# Mutating a minibinder against phosphoglycolate phosphatase

The target was phosphoglycolate phosphatase from *Lampropedia cohaerens*: MARTRTYSMIVFDLDGTLIDSWPGLWLAIEQDLAVQQGELDLDMLRHGLSMGIASVCQLAVSQAGLTGDAAAQAGARIAQGYARTGWQVAHPYEGAGHMLQVLHEHGFALGLCTNRSRLTTDALLESLGWQGFFSASVCLDEGMAPKPAPAPLLAVIDRLGGAASALFVGDSHIDAACAAAAGVDFAAHLNGYHNHPSELEPQVFGFARHTELAQWLGVRPPVTTETNHG

The starting design was a 75-residue minibinder: MSRRERRREEVLRELLEAFYRFLQGGVSYEAFLDFENALFEVLVANPDDPEIQDFFNRLYFVAYRLYRRRERRER

The two are predicted to dock like this:
């Protein structure tokens, strides 16, 4: 059953929520370390995306047996390689862009709250043509404690206008904890980077497909006005 | 021992204390998430020290495997 609209602001996490970042990140890891999927604990690396791209790169080089300065240099090199080209193979989740467009057209104020750096976030949004959807964003390198601390979420909400009902949409424990600490309702993307459903509590809604979120918010996705009869 | 080395030892002790709390929590999923958050805060606060990063990665790897081993047994 669709929920009556009660929010005027929707803030999104990026990786695991709007973007399936793993394929692009794995490509960067594989190319730099010359490793194959069976040589690393891929479930742990995918889970670690909640801590951000840089953290996953460091976990990967550590699993490959590097330590000290060599590991730090390799991890940074992989993250830089991802920032240059890996995002070109990262994919929006099916329906995510359409959902953003529909919410934007229906007057929701949209924001981003991500543990990704400003540089790689802006590059990704530009490549997808999404920069116009978001009126505010906070990224990892902006001088405040990152998620799960509430400050970055509260900063996005303030930049969006401050006095209205907000929803935070994410896919990990870090997102759920951030929303709880900020006193903001949380909606969970069920196919993101988590190992257990309890990671996404407390939540007000869980969704597998992004069109479900738009429908739950009381907004019908645009469809063609004509159907082909076959 | 240099000031940087004293700082590092204090951080490493904090990481070990967080890991000990995880073990005391019975290596449960909830204990693992609390540990993960504590480690992430330390990592963000200490971005320039590769020994802290190495130690973080090792503790994370061990904790993740302990939690997943227990989770699989309980299924």
């Amino acid at each position: 059953m669709a929920r009556t609209r009660t929010y005027s602001m929707i803030v999104f996490d990026l990786d695991g929520t709007l973007i399936d970042s793993w394929p692009g990140l794995w490509l960067a890891i594989e190319q730099d370390l010359a490793v194959q999927q069976g040589e690393l604990d891929l479930d742990m690396l995918r889970h670690g995306l909640s801590m951000g791209i840089a953290s996953v790169c460091q976990l990967a080089v550590s699993q490959a047996g590097l330590t000290g300065d060599a590991a730090a240099q390799a991890g940074a090199r992989i993250a830089q390689g991802y920032a240059r080209t890996g995002w070109q193979v990262a994919h929006p989740y099916e329906g995510a862009g359409h959902m953003l467009q529909v919410l934007h057209e229906h007057g929701f104020a949209l924001g981003l709250c991500t543990n990704r750096s400003r540089l790689t976030t802006d590059a990704l949004l530009e490549s997808l043509g999404w920069q116009g959807f978001f009126s505010a964003s906070v990224c990892l390198d902006e001088g405040m404690a990152p998620k799960p601390a509430p400050a970055p979420l509260l900063a996005v909400i303030d930049r969006l206008g401050g006095a209205a009902s907000a929803l935070f949409v994410g896919d990990s424990h870090i997102d759920a904890a951030c929303a709880a600490a900020a006193g903001v309702d949380f909606a969970a993307h069920l196919n993101g980077y988590h190992n257990h459903p309890s990671e996404l509590e407390p939540q007000v809604f869980g969704f597998a497909r992004h069109t479900e979120l738009a429908q739950w918010l009381g907004v019908r996705p645009p469809v063609t006005t004509e159907t082909n009869h076959g | 021992m240099s000031r940087r080395e004293r700082r590092r030892e204090e951080v490493l002790r904090e990481l070990l204390e967080a890991f000990y709390r995880f073990l005391q929590g019975g290596v449960s999923y909830e204990a693992f998430l609390d540990f993960e958050n504590a480690l992430f805060e330390v990592l963000v606060a200490n971005p320039d020290d590769p020994e802290i990063q190495d130690f973080f990665n090792r503790l994370y790897f061990v904790a993740y495997r302990l939690y997943r081993r227990r989770e699989r047994r309980e299924r």

Two binder helices covered the site. Helix 2 ran from target E199 past H173 to the loop around P146, while helix 3 lay along target M44, M51 and L59. All structures were computed, and every statement about binding is a prediction drawn from a modeled interface rather than a measurement.

## N57A

Binder N57, on helix 3, hydrogen-bonded to the target's Q58 backbone and touched its L59 and S62. With alanine, predicted affinity was much higher, and this mutant became the working design. A57 kept the contact with target L59, binder F56 joined it, and binder Y60 gained a hydrogen bond to target H47. A smaller side chain probably let the helix seat better.

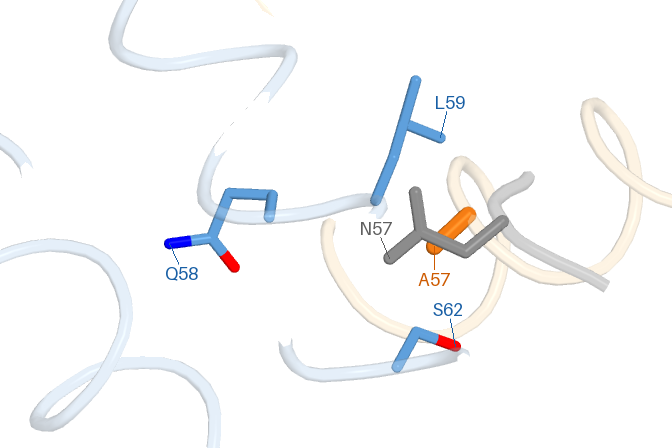
N57A beside target Q58, L59 and S62, with the old side chain gray, the new one orange and target residues blue. Only one of the repeated predictions is pictured each time, with dashes for its possible hydrogen bonds; a bond that most other predictions lack is treated as absent in the text.

## F56L, A57P and R68E

Binder F56 rested against target M51 and L59, A57 against target L59, and R68 against target N195. The combination was predicted to be very harmful. No reliable complex emerged, so contacts offered no explanation, though proline within a helix is a plausible culprit.

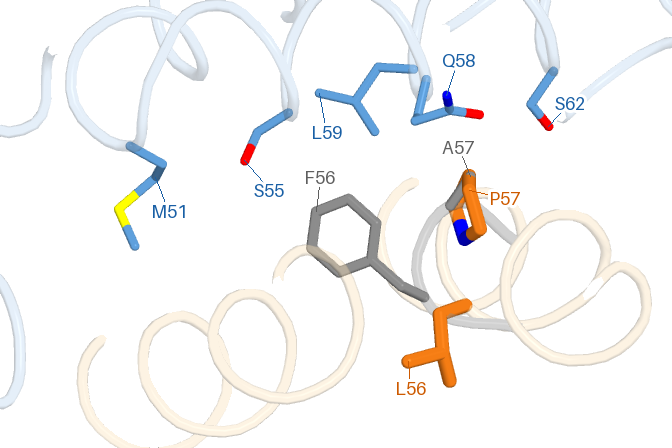
A57P and F56L near target M51, Q58 and L59.

## V44Y

Binder V44 only grazed target L140 and P146. Tyrosine was computed to be strongly unfavorable. It hydrogen-bonded to the target backbone at L140 and M144, but binder F40 lost target N115. The large ring may have disturbed its neighbor's fit.

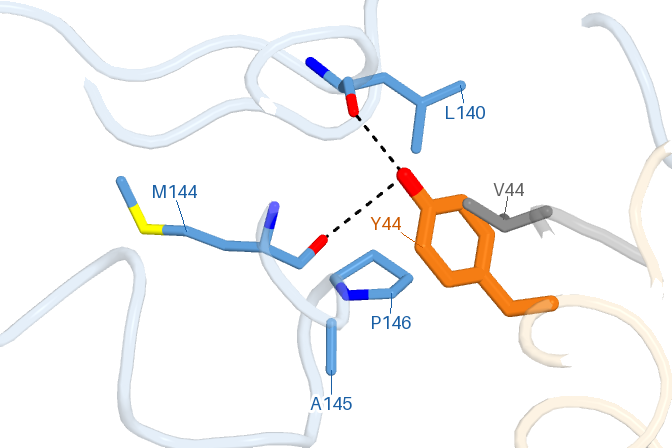
V44Y with target L140, M144, A145 and P146.

## E36R, F56Y and R58Q

Binder E36 hydrogen-bonded to target H173, F56 covered target M51 and L59, and R58 brushed target S62. These mutations were expected to reduce affinity sharply. The binder could not be placed with confidence, leaving the cause unresolved.

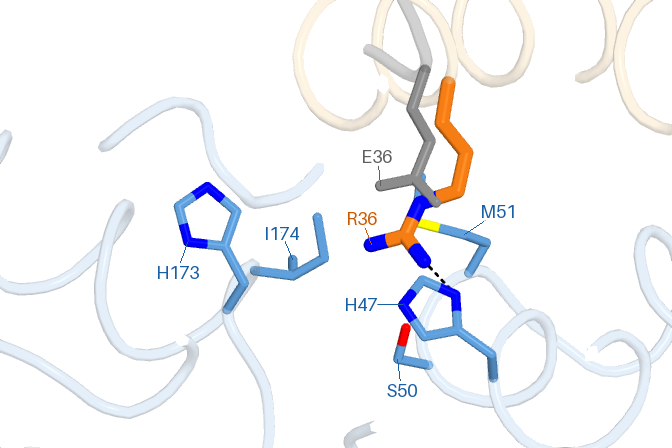
E36R near target H47, M51 and H173.

## D54N, Y60W and F61T

Binder D54 hydrogen-bonded to the target's G68 backbone, Y60 to target H47, and F61 touched target M44 and Q63. Predicted affinity was far lower. Both hydrogen bonds disappeared, and T61 no longer reached target Q63. Any of these losses could have mattered.

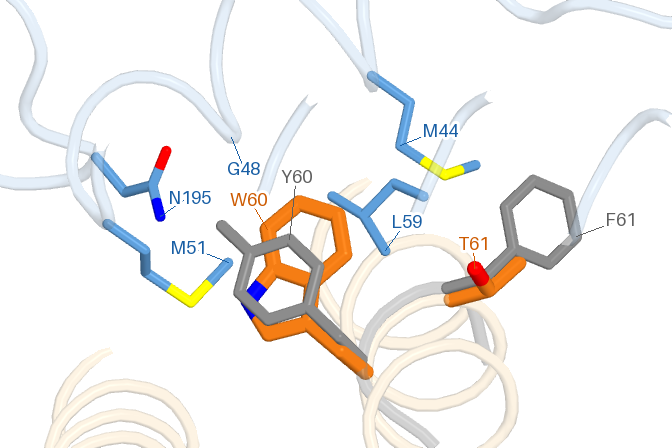
Y60W and F61T near target M44, M51 and L59, with the old binder laid onto the new pose.

## Y29I, R65K and R68K

Binder Y29 touched target E199, R65 formed a salt bridge with target D41, and R68 met target N195. The mutant was computed to be unfavorable. The first two contacts survived, but K68 scarcely reached target N195 and binder D54 lost target T67, suggesting looser packing.

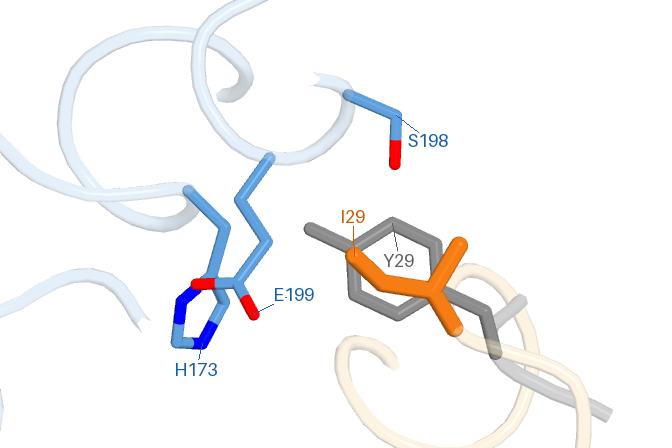
Y29I beside target H173, S198 and E199.

## E36Q and E41Q

Binder E36 contacted target M51 and H173, whereas E41 had no stable partner. The pair was expected to enhance affinity and entered the working design. Q36 kept the hydrogen bond to target H173 and added packing there, while Q41 reached target P146. Neutral amides are probably easier than carboxylates to bury against this surface.

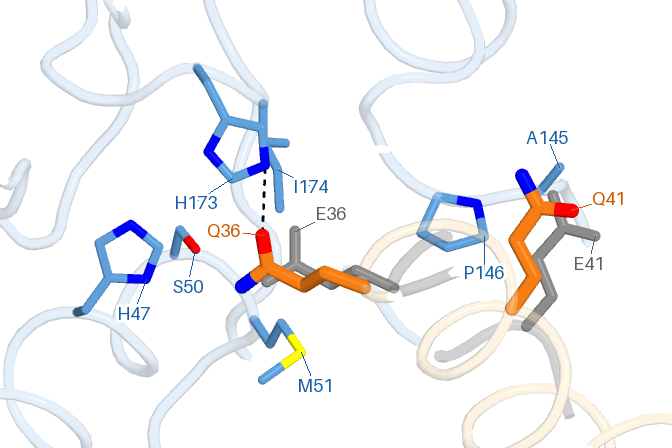
E36Q and E41Q with target M51, P146 and H173.

## R68K, E71L and R75A

Binder E71 hydrogen-bonded to target H196, while R68 and R75 skimmed target N195 and H196, respectively. The set was predicted to be harmful. K68 gained a salt bridge to target D43, but L71 could not keep the hydrogen bond, perhaps the greater cost.

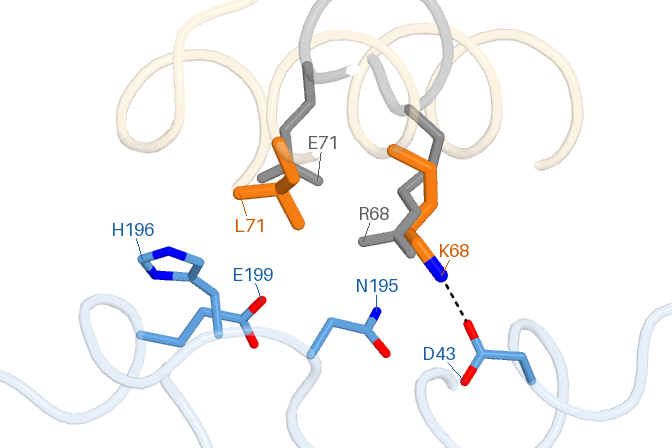
E71L and R68K near target D43, N195 and H196.

## N37D, L43F and R69E

Binder N37 lay against target P148, L43 grazed target S55, and R69 made no lasting contact. Predicted affinity was higher, and all three mutations were carried forward. D37 took over from binder Q36 in hydrogen-bonding to target H173, and F43 spread across target A54, S55 and Q58. Either the carboxylate's pairing with histidine or the ring's broader coverage could explain the gain.

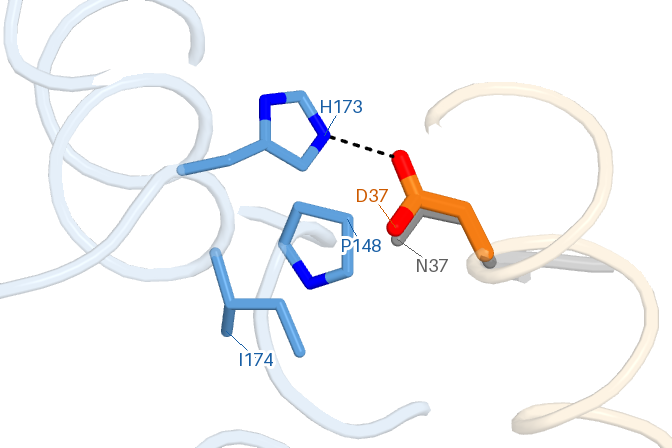
N37D beside target P148, H173 and I174.

## F40T

Binder F40 sat among target M51, N115, L140 and P146. Threonine was expected to reduce affinity greatly. It made only glancing contacts, presumably being too small and polar to fill this largely hydrophobic space.

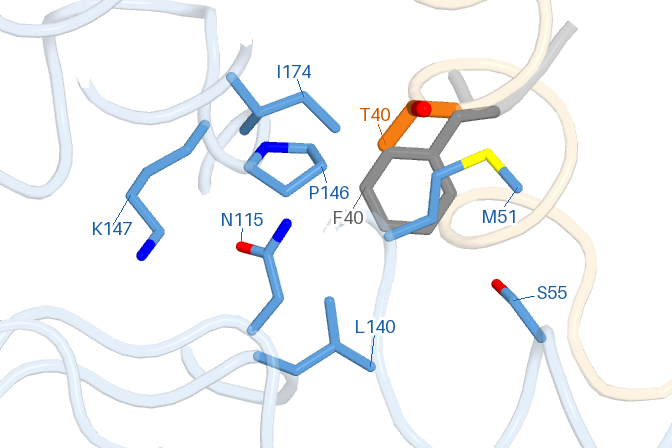
F40T among target M51, N115, L140 and P146.

## Q53L

Binder Q53 leaned on target Q58 and hydrogen-bonded to it through its own backbone. Leucine was predicted to be harmless but offered no gain, and was not retained. L53 touched target Q58 and A72, so the glutamine side chain seemed dispensable.

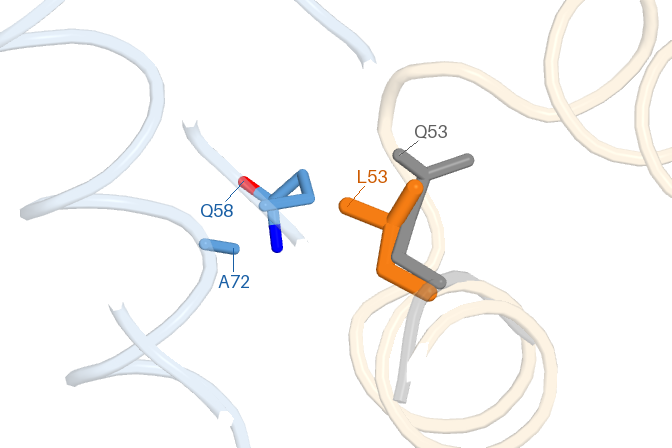
Q53L with target Q58 and A72.

## D54N, A57V and E71F

Binder D54 held target T67 and G68, A57 faced target Q58 and L59, and E71 hydrogen-bonded to target H196. This mutant was computed to be highly unfavorable. N54 and F71 lost their predecessors' hydrogen bonds, and binder Q53 left target Q58. V57 reached target S62, possibly wedging the helices apart.

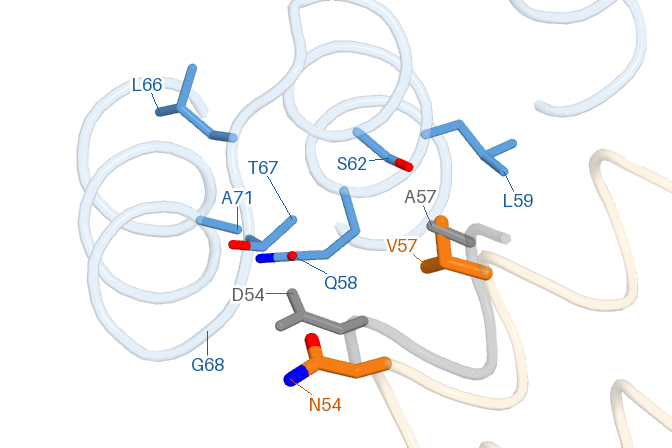
A57V and D54N near target Q58, S62, T67 and G68.

## L33F and F40W

Binder L33 touched target H173, and F40 occupied the space between target M51 and P146. Predicted affinity was lower. Yet F33 added target H47 and E199, and W40 hydrogen-bonded to the target's K147 backbone. Binder Y29 lost its hydrogen bond to target E199, but the contacts did not clearly explain the decline.

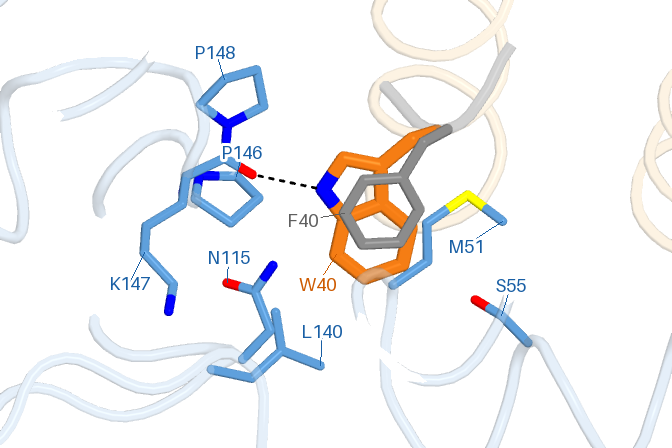
F40W among target M51, N115, P146 and K147.

## E9A, Y29M and F61I

Binder E9, on helix 1, had no steady partner, Y29 hydrogen-bonded to target H47 and E199, and F61 met target M44 and Q63. Together the mutations were predicted to be helpful, giving a new working design. M29 lay along target H196, S198 and E199, I61 kept the old ring's partners, and binder D54 gained a hydrogen bond to target Q58. Slimmer side chains may have eased the fit, though no single mutation can be credited.

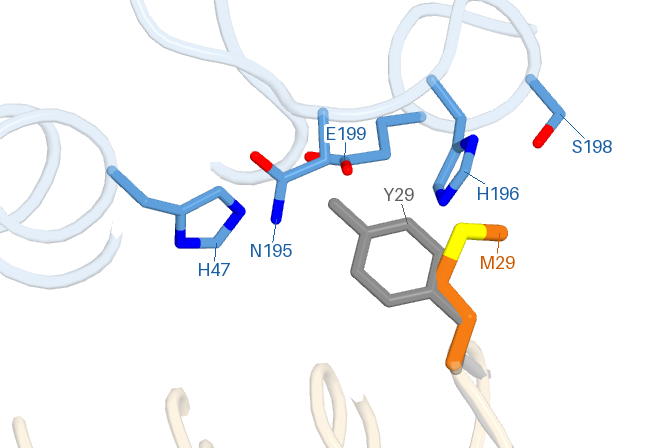
Y29M beside target H47, H196, S198 and E199.

## L33F, A57S and R75H

Binder L33 contacted target H173 and E199, A57 faced target Q58 and L59, and R75 brushed target H196. Predicted affinity was essentially unchanged, and the working design stood. F33 added target H47, H75 made no stable contact, and S57 hydrogen-bonded to target Q58 and S62. Serine was apparently small enough to fit.

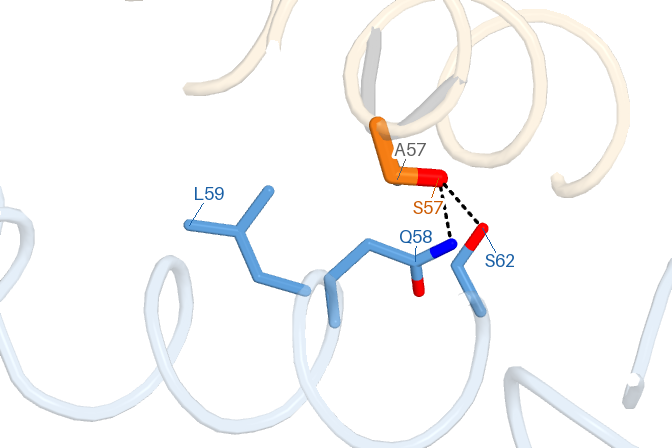
A57S with target Q58, L59 and S62.

## A57V, Y60F and Y64L

Binder A57 adjoined target Q58 and L59, while Y60 and Y64 both touched target M44 and hydrogen-bonded to target H47 and N195, respectively. The changes were predicted to be severely harmful. Both tyrosine hydrogen bonds vanished, and valine again coincided with binder Q53 leaving target Q58. Crowding, the missing hydroxyls or both could have been responsible.

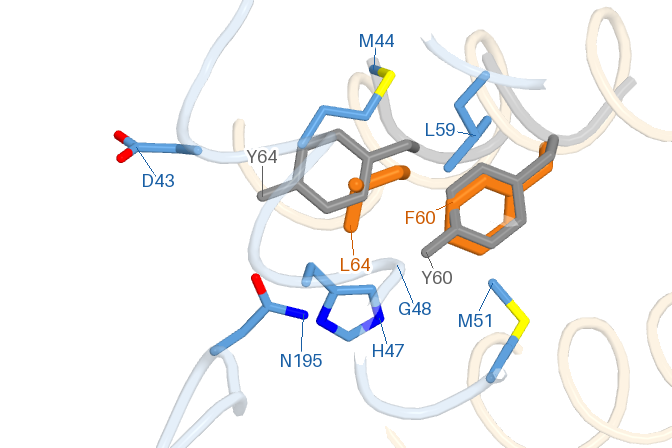
Y60F and Y64L near target M44, H47, M51 and N195.

## L33M and R58M

Binder L33 rested on target H173 and E199, and R58 just reached target S62. The pair was computed to be neutral and was not kept. Both methionines reproduced the old contacts, suggesting tolerant positions.

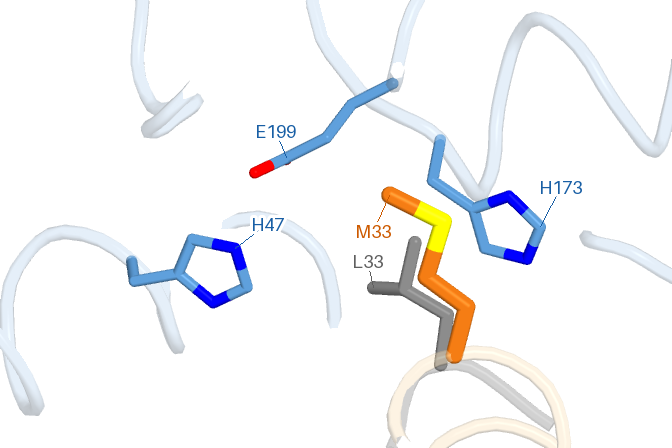
L33M beside target H47, H173 and E199.

## What this target wants from a binder

The best design carried E9A, Y29M, E36Q, N37D, E41Q, L43F, N57A, F61I and R69E. Its interface was modeled with confidence, and its predicted affinity was far higher than at the start.

Its sequence was: MSRRERRRAEVLRELLEAFYRFLQGGVSMEAFLDFQDALFQVFVANPDDPEIQDFFARLYIVAYRLYRERERRER

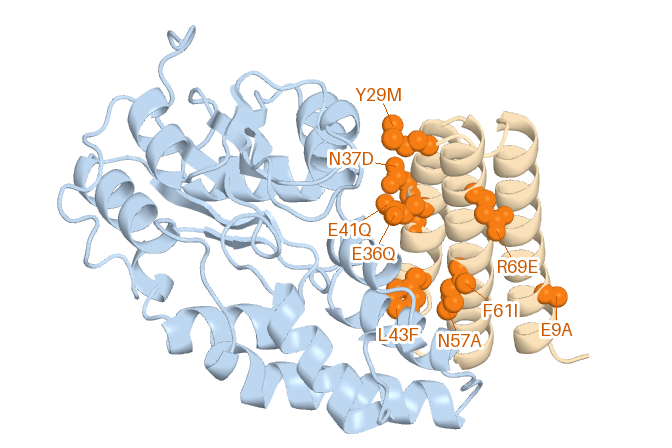
The final complex, with the target pale blue, the binder pale orange and side chains that differ from the start as orange spheres.

The clearest preferences came from single mutations. The predictions favored alanine at binder position 57 against target L59, phenylalanine at binder position 40 between target M51 and P146, and valine over tyrosine at binder position 44.

Combined mutations gave less certain guidance. On helix 2, the predictions favored methionine at 29, neutral amides at 36 and 41, aspartate at 37 facing target H173, and phenylalanine at 43. On helix 3, they favored a hydrophobic residue at 61 and keeping F56 along with the hydrogen-bonding D54, Y60, Y64 and E71.

The predictions argued against shrinking binder F40 or putting a large ring at 44 and, more tentatively, against tryptophan at 40 and valine or proline at 57. Extra contacts did not by themselves raise predicted affinity; matching each side chain to the available space appeared to matter more.